The target is the C-type lectin domain of C-type lectin 37Da from Drosophila melanogaster. Its site consists mainly of a strand near the start of the chain and a neighbouring helix, and the binder is a 65-residue miniprotein.

Target sequence: INESYYVFGQTKVNWYVAYENCRRLQSELVTFETAEEFDAIAAFLNARGDRSEHWTSGNDLGKTGTHYWFSNAQLVTIKRWAPKQPDNAGGREHCIHLGYIYGYSTEFQLNDRPCHNHASSLFK

Starting binder sequence: QPLKRPKEEDLKNSGAFVIVKVSDDITVIFFLEDGELQALIIDFKNDKTVVVPASEAEEVLKKLQ

Predicted complex (target, then binder):
């Protein structure tokens, strides 16, 4: 049996503050090492009715176009990106959040956004 | 294979939830709701989810197996 602990960040902050807040708690912003982990988190958020955006550790800050999970230094490989994402819109979207898209989607998806946007966060 | 429940005090103090992979097809998420420990049971094979009190989770899992 494999178990993992997760905590929601309490406030909406930019990605850098989210990272710092996690580290102050001796925790990491979430990674999604498997699609199963992602799907479980998505199912939980759906069951709660929580449609807010949640920061992850994923970003391409170190090398634009190549996304790593900062928490474990592994490539982002799961196939749960929103359609046509990541697109680095405007050249300023480097940080990955877990988001829900109204209209067409009943699913949470990965999306890149400007790192200075404010969002909730998920720590692991 | 008994399901290990997290202690309510640990979740209350941290605001945490716990994901437990029971099998390739079944995952359980323990979380607090209104001070009560709940279990969200996900059956990926049959696309079913159910929320029950954590004390009932093991019995429900037996029925899925």
């Amino acid at each position: 049996i494999n178990e993992s602990y997760y905590v929601f960040g309490q406030t909406k902050v930019n990605w850098y503050v989210a990272y710092e807040n996690c580290r102050r708690l001796q925790s990491e912003l979430v990674t999604f090492e498997t699609a199963e982990e992602f799907d479980a988190i998505a199912a939980f958020l759906n069951a709660r009715g929580d449609r807010s955006e949640h920061w992850t550790s994923g970003n391409d800050l170190g090398k634009t176009g190549t996304h790593y999970w900062f928490s474990n230094a592994q490539l982002v490989t799961i196939k749960r990106w929103a359609p046509k994402q990541p697109d680095n819109a405007g050249g300023r979207e480097h940080c990955i959040h877990l988001g829900y898209i109204y209209g067409y989607s009943t699913e949470f998806q990965l999306n890149d956004r400007p790192c200075h946007n404010h969002a909730s966060s998920l720590f692991k | 294979q008994p399901l290990k429940r997290p202690k309510e005090e640990d979740l209350k103090n941290s605001g945490a939830f716990v994901i437990v992979k029971v099998s390739d097809d079944i995952t359980v998420i323990f979380f607090l709701e209104d001070g009560e420990l709940q279990a969200l049971i996900i059956d990926f094979k049959n696309d079913k989810t159910v929320v029950v009190p954590a004390s009932e989770a093991e019995e429900v899992l037996k029925k899925l197996q």

Every structure and outcome here is a computed prediction, with no measurement behind it. Each design makes substitutions in the template, the best binder so far.

## Design 1

Q: Characterise the effect of Ile19Tyr+Ile29Leu on binding.

A: Unfavourable: predicted binding suffers. On the binder's first strand, Tyr19 keeps the backbone hydrogen bond to target Ser4 but trades contact with Ile41 for packing against Ser4 and Glu37. Leu29, on the second strand, still meets target Ala40 and Phe44, while the third strand loses target Ala43 and Ala47. The ring may be too bulky, though neither substitution is tested alone.

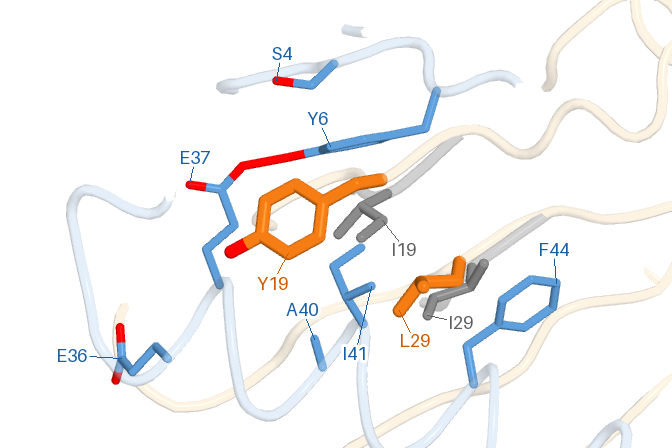
Ile19Tyr+Ile29Leu, with old side chains gray, new ones orange, and target residues including Glu37, Ala40 and Ile41 blue. Here and below, any dashes link polar atoms that lie close in one sampled model; only those that persist from model to model count as bonds in the text.

## Design 2

Q: Can I order Ala16Phe+Phe17Leu without worrying about losing binding?

A: No, predicted binding drops sharply. In the template, loop residue Ala16 only grazes the target, while first-strand Phe17 nestles among target Tyr6, Phe8, Ile41, Phe44 and Leu122. Leucine may underfill that hydrophobic pocket, but this design yields no reliable bound structure to inspect.

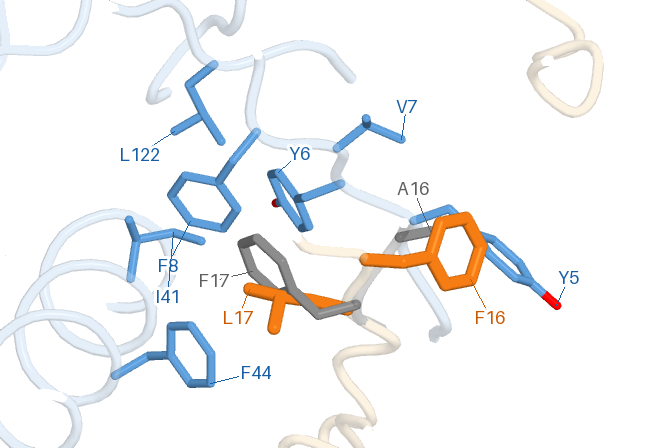
Ala16Phe+Phe17Leu beside target Tyr6, Val7, Phe8 and Phe44.

## Design 3

Q: Evaluate Phe17Tyr+Ile19Met against the template.

A: It is predicted to underperform by a wide margin. Both original side chains contact target Tyr6 and Ile41, and the altered binder cannot be placed with confidence. Burying a hydroxyl at position 17 could be costly, although the flexible methionine may contribute.

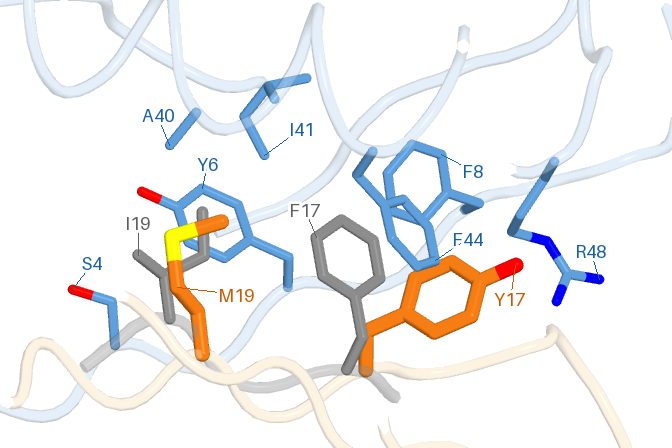
Phe17Tyr+Ile19Met with target Tyr6, Phe8, Ile41 and Phe44.

## Design 4

Q: What effect does Thr27Arg have on binding?

A: A favourable one: predicted binding improves, and this design becomes the template. Second-strand Thr27 only brushes target Ala40. Arginine lightly touches Glu36 as well, and binder Phe44 gains packing against that glutamate. A positive charge plausibly suits this acidic end of the target helix, although no salt bridge appears.

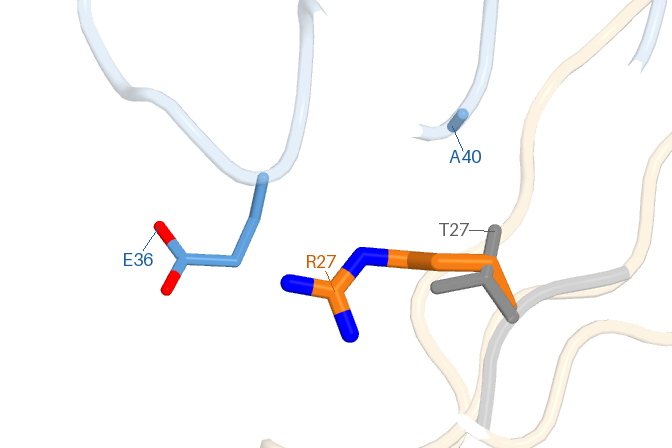
Thr27Arg beside target Glu36 and Ala40.

## Design 5

Q: Can I order Val20Leu+Arg27Ile and expect to keep binding?

A: No, binding is predicted to drop. Light contacts become closer, first-strand Leu20 with target Glu3 and Ile27 with target Glu36 and Ala40, and binder Lys21 gains a salt bridge to Glu36. However, binder Gly15 loses its backbone hydrogen bond to target Phe8, and binder Phe44 leaves Glu36. These losses, with arginine's charge, may outweigh the gains.

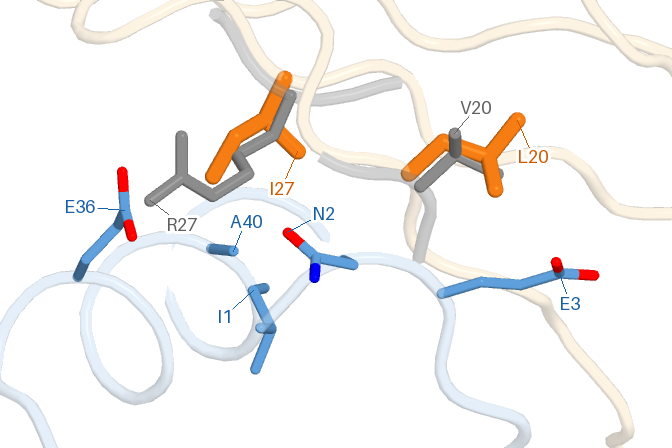
Val20Leu+Arg27Ile with target Glu3, Glu36 and Ala40.

## Design 6

Q: How does Asp10Gly+Arg27His compare with the template?

A: It is expected to underperform. Position 10, in the binder's first helix, loses its faint contact with target Tyr5, while His27 skims target Glu36 and Ala40 as arginine does. The contacts explain little; glycine may loosen the helix, and histidine is mostly uncharged.

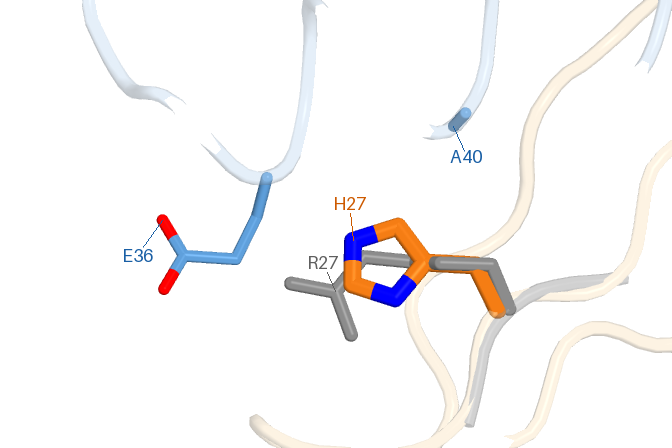
Arg27His beside target Glu36 and Ala40.

## Design 7

Q: Characterise the effect of Ser14Leu+Phe17Leu.

A: Very unfavourable: modelled binding suffers greatly. In the binder's first helix, Leu14 gives up serine's backbone hydrogen bond to target Gln10 and only grazes Val7. Binder Leu17 retains target Tyr6, Phe8 and Phe44 but misses Ile41 and Leu122, suggesting an underfilled pocket. A new salt bridge from binder Glu33 to target Arg48 does not rescue the pair.

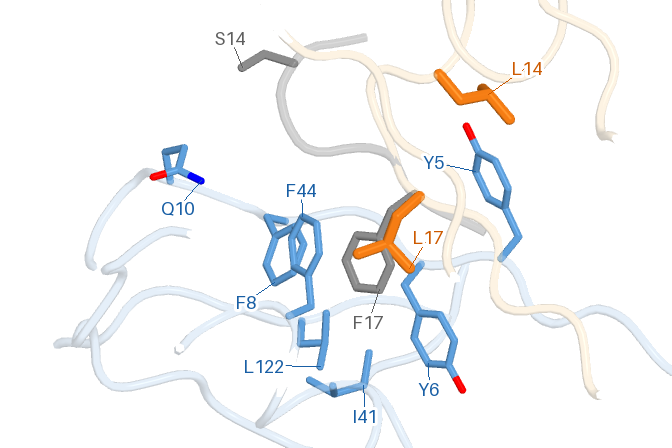
Ser14Leu+Phe17Leu with target Phe8, Gln10, Ile41 and Leu122.

## Design 8

Q: Can I order Phe17Ser+Val18Leu without risking binding?

A: No, a steep drop is predicted. No dependable complex emerges, so it is unclear whether first-strand Leu18 keeps valine's contact with target Tyr5. Small, polar serine probably leaves the pocket of binder Phe17 largely empty.

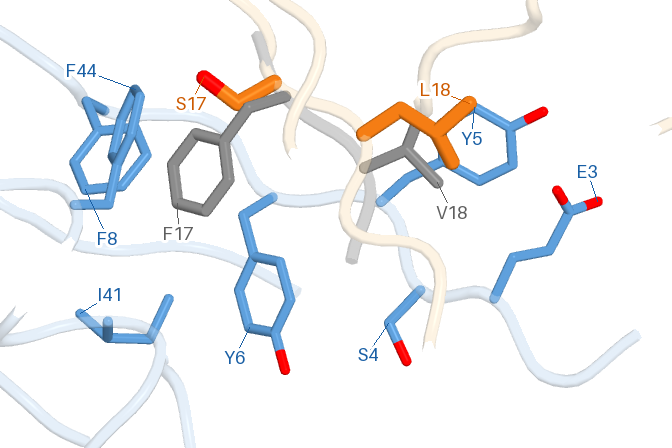
Phe17Ser+Val18Leu with target Tyr5, Tyr6, Phe8 and Phe44.

## Design 9

Q: Evaluate Lys21Tyr against the template.

A: It is predicted to underperform. This first-strand position keeps its backbone hydrogen bond to target Asn2 and adds packing against Asn2 and Glu3, but binder Leu40 loses target Ala47. Lysine may simply suit these acidic surroundings better.

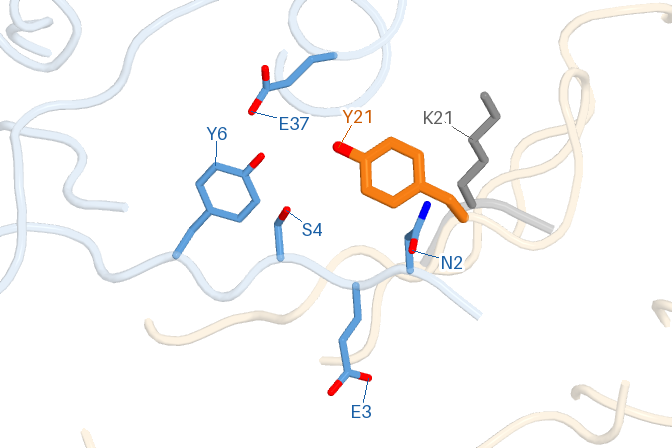
Lys21Tyr beside target Asn2, Glu3 and Glu37.

## Design 10

Q: What does Ile19Trp do to binding?

A: Predicted binding suffers severely. Binder Ile19 fits against target Tyr6 and Ile41, between strand and helix, whereas tryptophan gives no trustworthy placement. As with tyrosine here, a large ring probably lacks room.

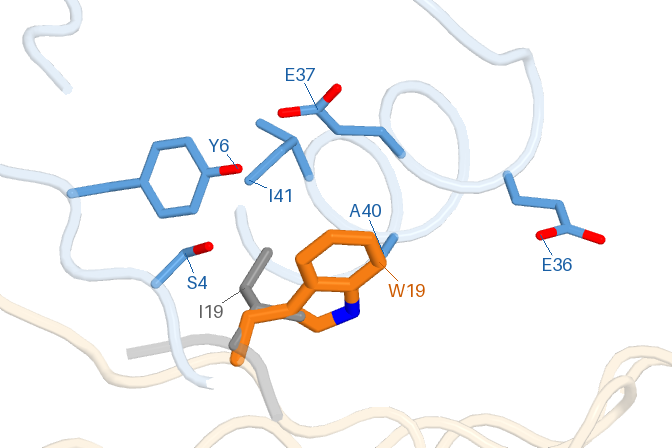
Ile19Trp with target Tyr6, Glu37, Ala40 and Ile41.

## Design 11

Q: Can I order Lys21Asn without losing binding?

A: No, binding is expected to fall. Asparagine keeps the backbone hydrogen bond to target Asn2 and also packs against it, so the contacts do not explain the decline. Lysine's charge or reach may matter.

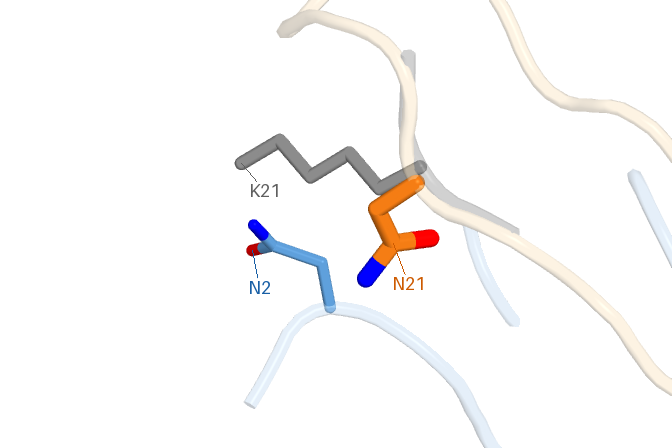
Lys21Asn beside target Asn2.

## Design 12

Q: How does Val20Gly+Ile42Val fare against the template?

A: It underperforms in the prediction. Gly20, like valine, only skims the start of the target chain. Third-strand Val42 loses target Ala40 and scarcely reaches Ala43, and binder Phe17 loses target Ile41. Despite new contacts elsewhere, a floppier strand and thinner helix packing may both hurt.

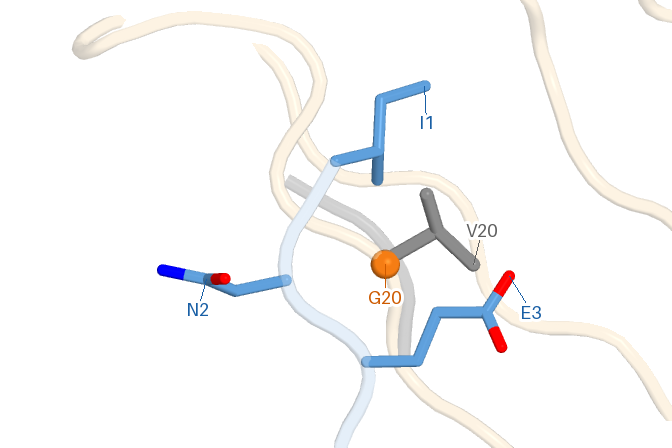
Val20Gly beside target Ile1, Asn2 and Glu3.

## Design 13

Q: Characterise the effect of Gly15Ser+Lys21Arg.

A: Unfavourable: computed binding weakens. Both positions keep their backbone hydrogen bonds, and loop residue Ser15 adds packing against target Phe8 and a hydrogen bond to Gln10. Yet binder Ile29 loses target Ala40, and binder Phe44 loses target Glu36, so the gains may come at the expense of the fit against the helix.

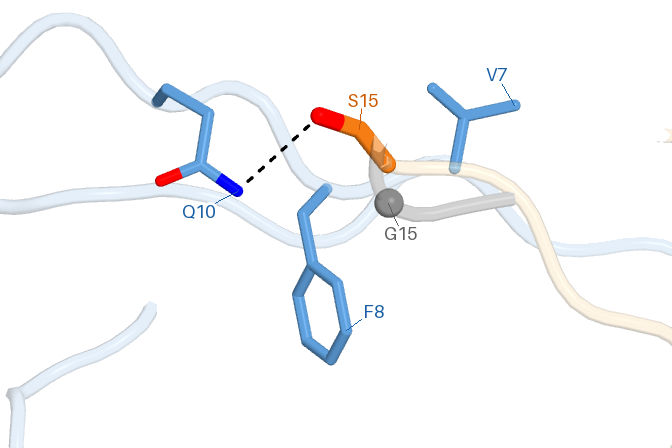
Gly15Ser beside target Val7, Phe8 and Gln10.

## Design 14

Q: Can I order Leu11Phe and expect to keep binding?

A: Yes, predicted binding holds about steady. Neither side chain at this position in the binder's first helix makes lasting contact with the target, which probably explains the tolerance. The template keeps Leu11.

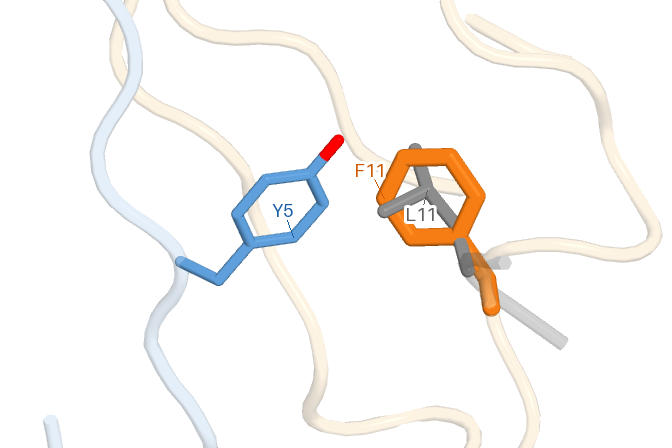
Leu11Phe with target Tyr5.

## Design 15

Q: Evaluate Ala16Ile+Ile29Pro against the template.

A: It is expected to do worse. Binder Ile16 settles against target Val7, while Pro29 keeps target Phe44 but loses Ala40, which binder Arg27 now meets more closely. Proline lacks a backbone amide hydrogen and may disrupt the binder's sheet.

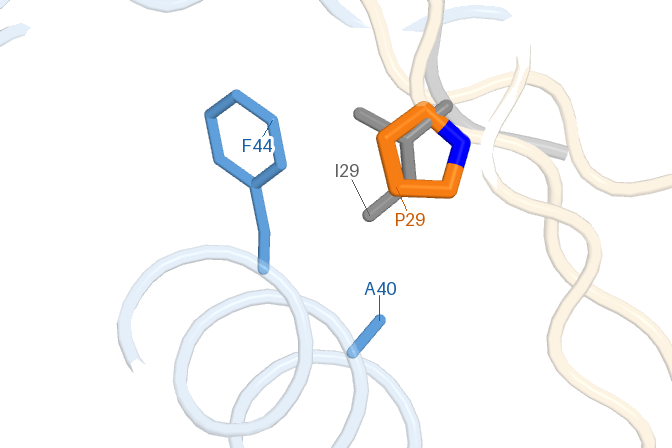
Ile29Pro beside target Ala40 and Phe44.

## Design 16

Q: What effect does Ala16Met+Val20Gln have on binding?

A: Predicted binding improves, and both substitutions enter the template. Where the old side chains make only glancing contact, Met16 lies against target Tyr5 and Val7, and Gln20 meets target Ile1 and hydrogen bonds to Glu3. Binder Leu11 and Val18 also gain target Tyr5 and Glu3, respectively. Longer side chains seem to cover the target strand better, though neither earns sole credit.

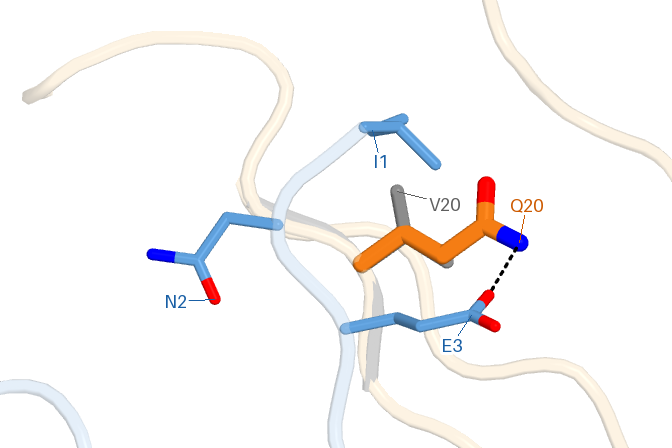
Val20Gln beside target Ile1, Asn2 and Glu3.

## Design 17

Q: Can I order Gln20Ala+Leu40Trp without risking binding?

A: No, predicted binding falls a long way, and the bound arrangement is uncertain. Alanine cannot make glutamine's side-chain hydrogen bond to target Glu3. Tryptophan may also crowd target Phe44 and Ala47, where third-strand Leu40 rests in the template.

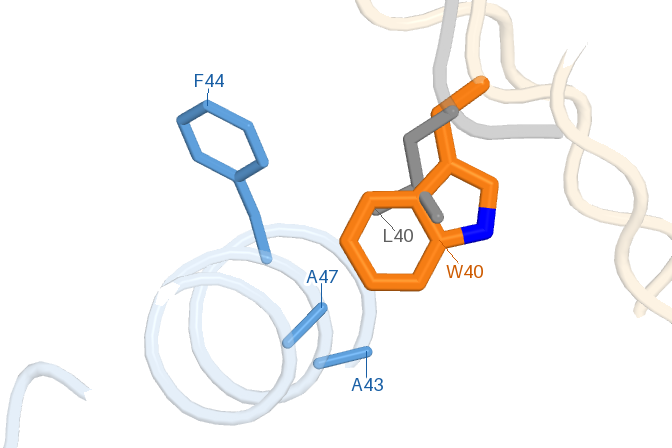
Leu40Trp beside target Ala43, Phe44 and Ala47.

## Design 18

Q: How does Arg5Pro+Ile19Leu compare with the template?

A: It is predicted to outperform the template, and both substitutions are kept. Binder loop position 5 has no lasting target contact before or after. Leu19 retains target Ser4 and Tyr6 and swaps Ile41 for Ala40, while binder Arg27 closes in on target Glu36 and Ala40. Binder Met16 shifts from target Val7 to Tyr6, binder Leu11 loses target Tyr5, and binder Gly15 loses its hydrogen bond to target Phe8. Better seating on the helix or a stiffer loop could explain the gain.

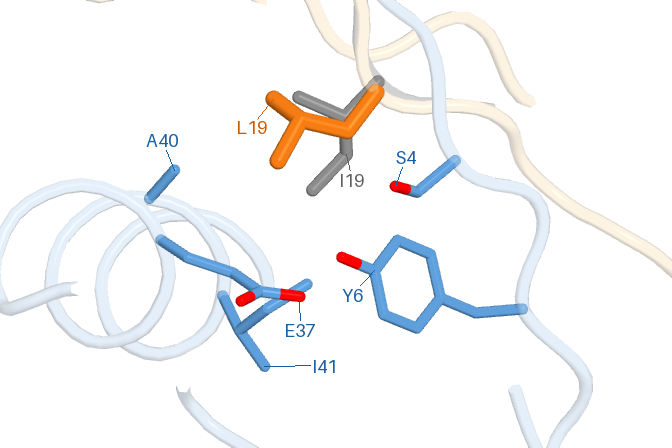
Ile19Leu with target Ser4, Tyr6, Ala40 and Ile41.

## What this target wants

The best design is Design 18, which carries Arg5Pro+Ala16Met+Ile19Leu+Val20Gln+Thr27Arg. It is predicted to bind far better than the start, with a confidently modelled interface.

Final binder sequence: QPLKPPKEEDLKNSGMFVLQKVSDDIRVIFFLEDGELQALIIDFKNDKTVVVPASEAEEVLKKLQ

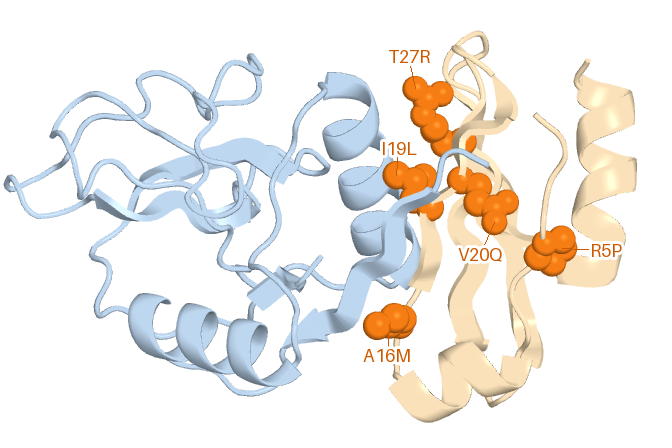
The final complex, with the target pale blue, the binder pale orange and side chains that differ from the start as orange spheres.

The predictions favour a binder strand whose positions 17, 19 and 21 pair with the backbone of target Tyr6, Ser4 and Asn2. Binder Phe17 fills the hydrophobic pocket, and position 19 suits a medium aliphatic side chain such as leucine. Around them, the favoured binder residues are Met16 and Gln20 together along the target strand, Lys21, and Arg27 near target Glu36. Hydrophobic binder residues Ile29, Phe31, Leu40, Ile42 and Phe44 cover the target helix.

The predictions disfavour large rings at position 19 and tyrosine or asparagine at 21. Every design replacing Phe17 does far worse, though each carries a second substitution. Paired substitutions likewise caution against glycine or proline in the strands and tryptophan at 40. Added local contact is not enough: the favoured designs fit both the target's strand and its helix.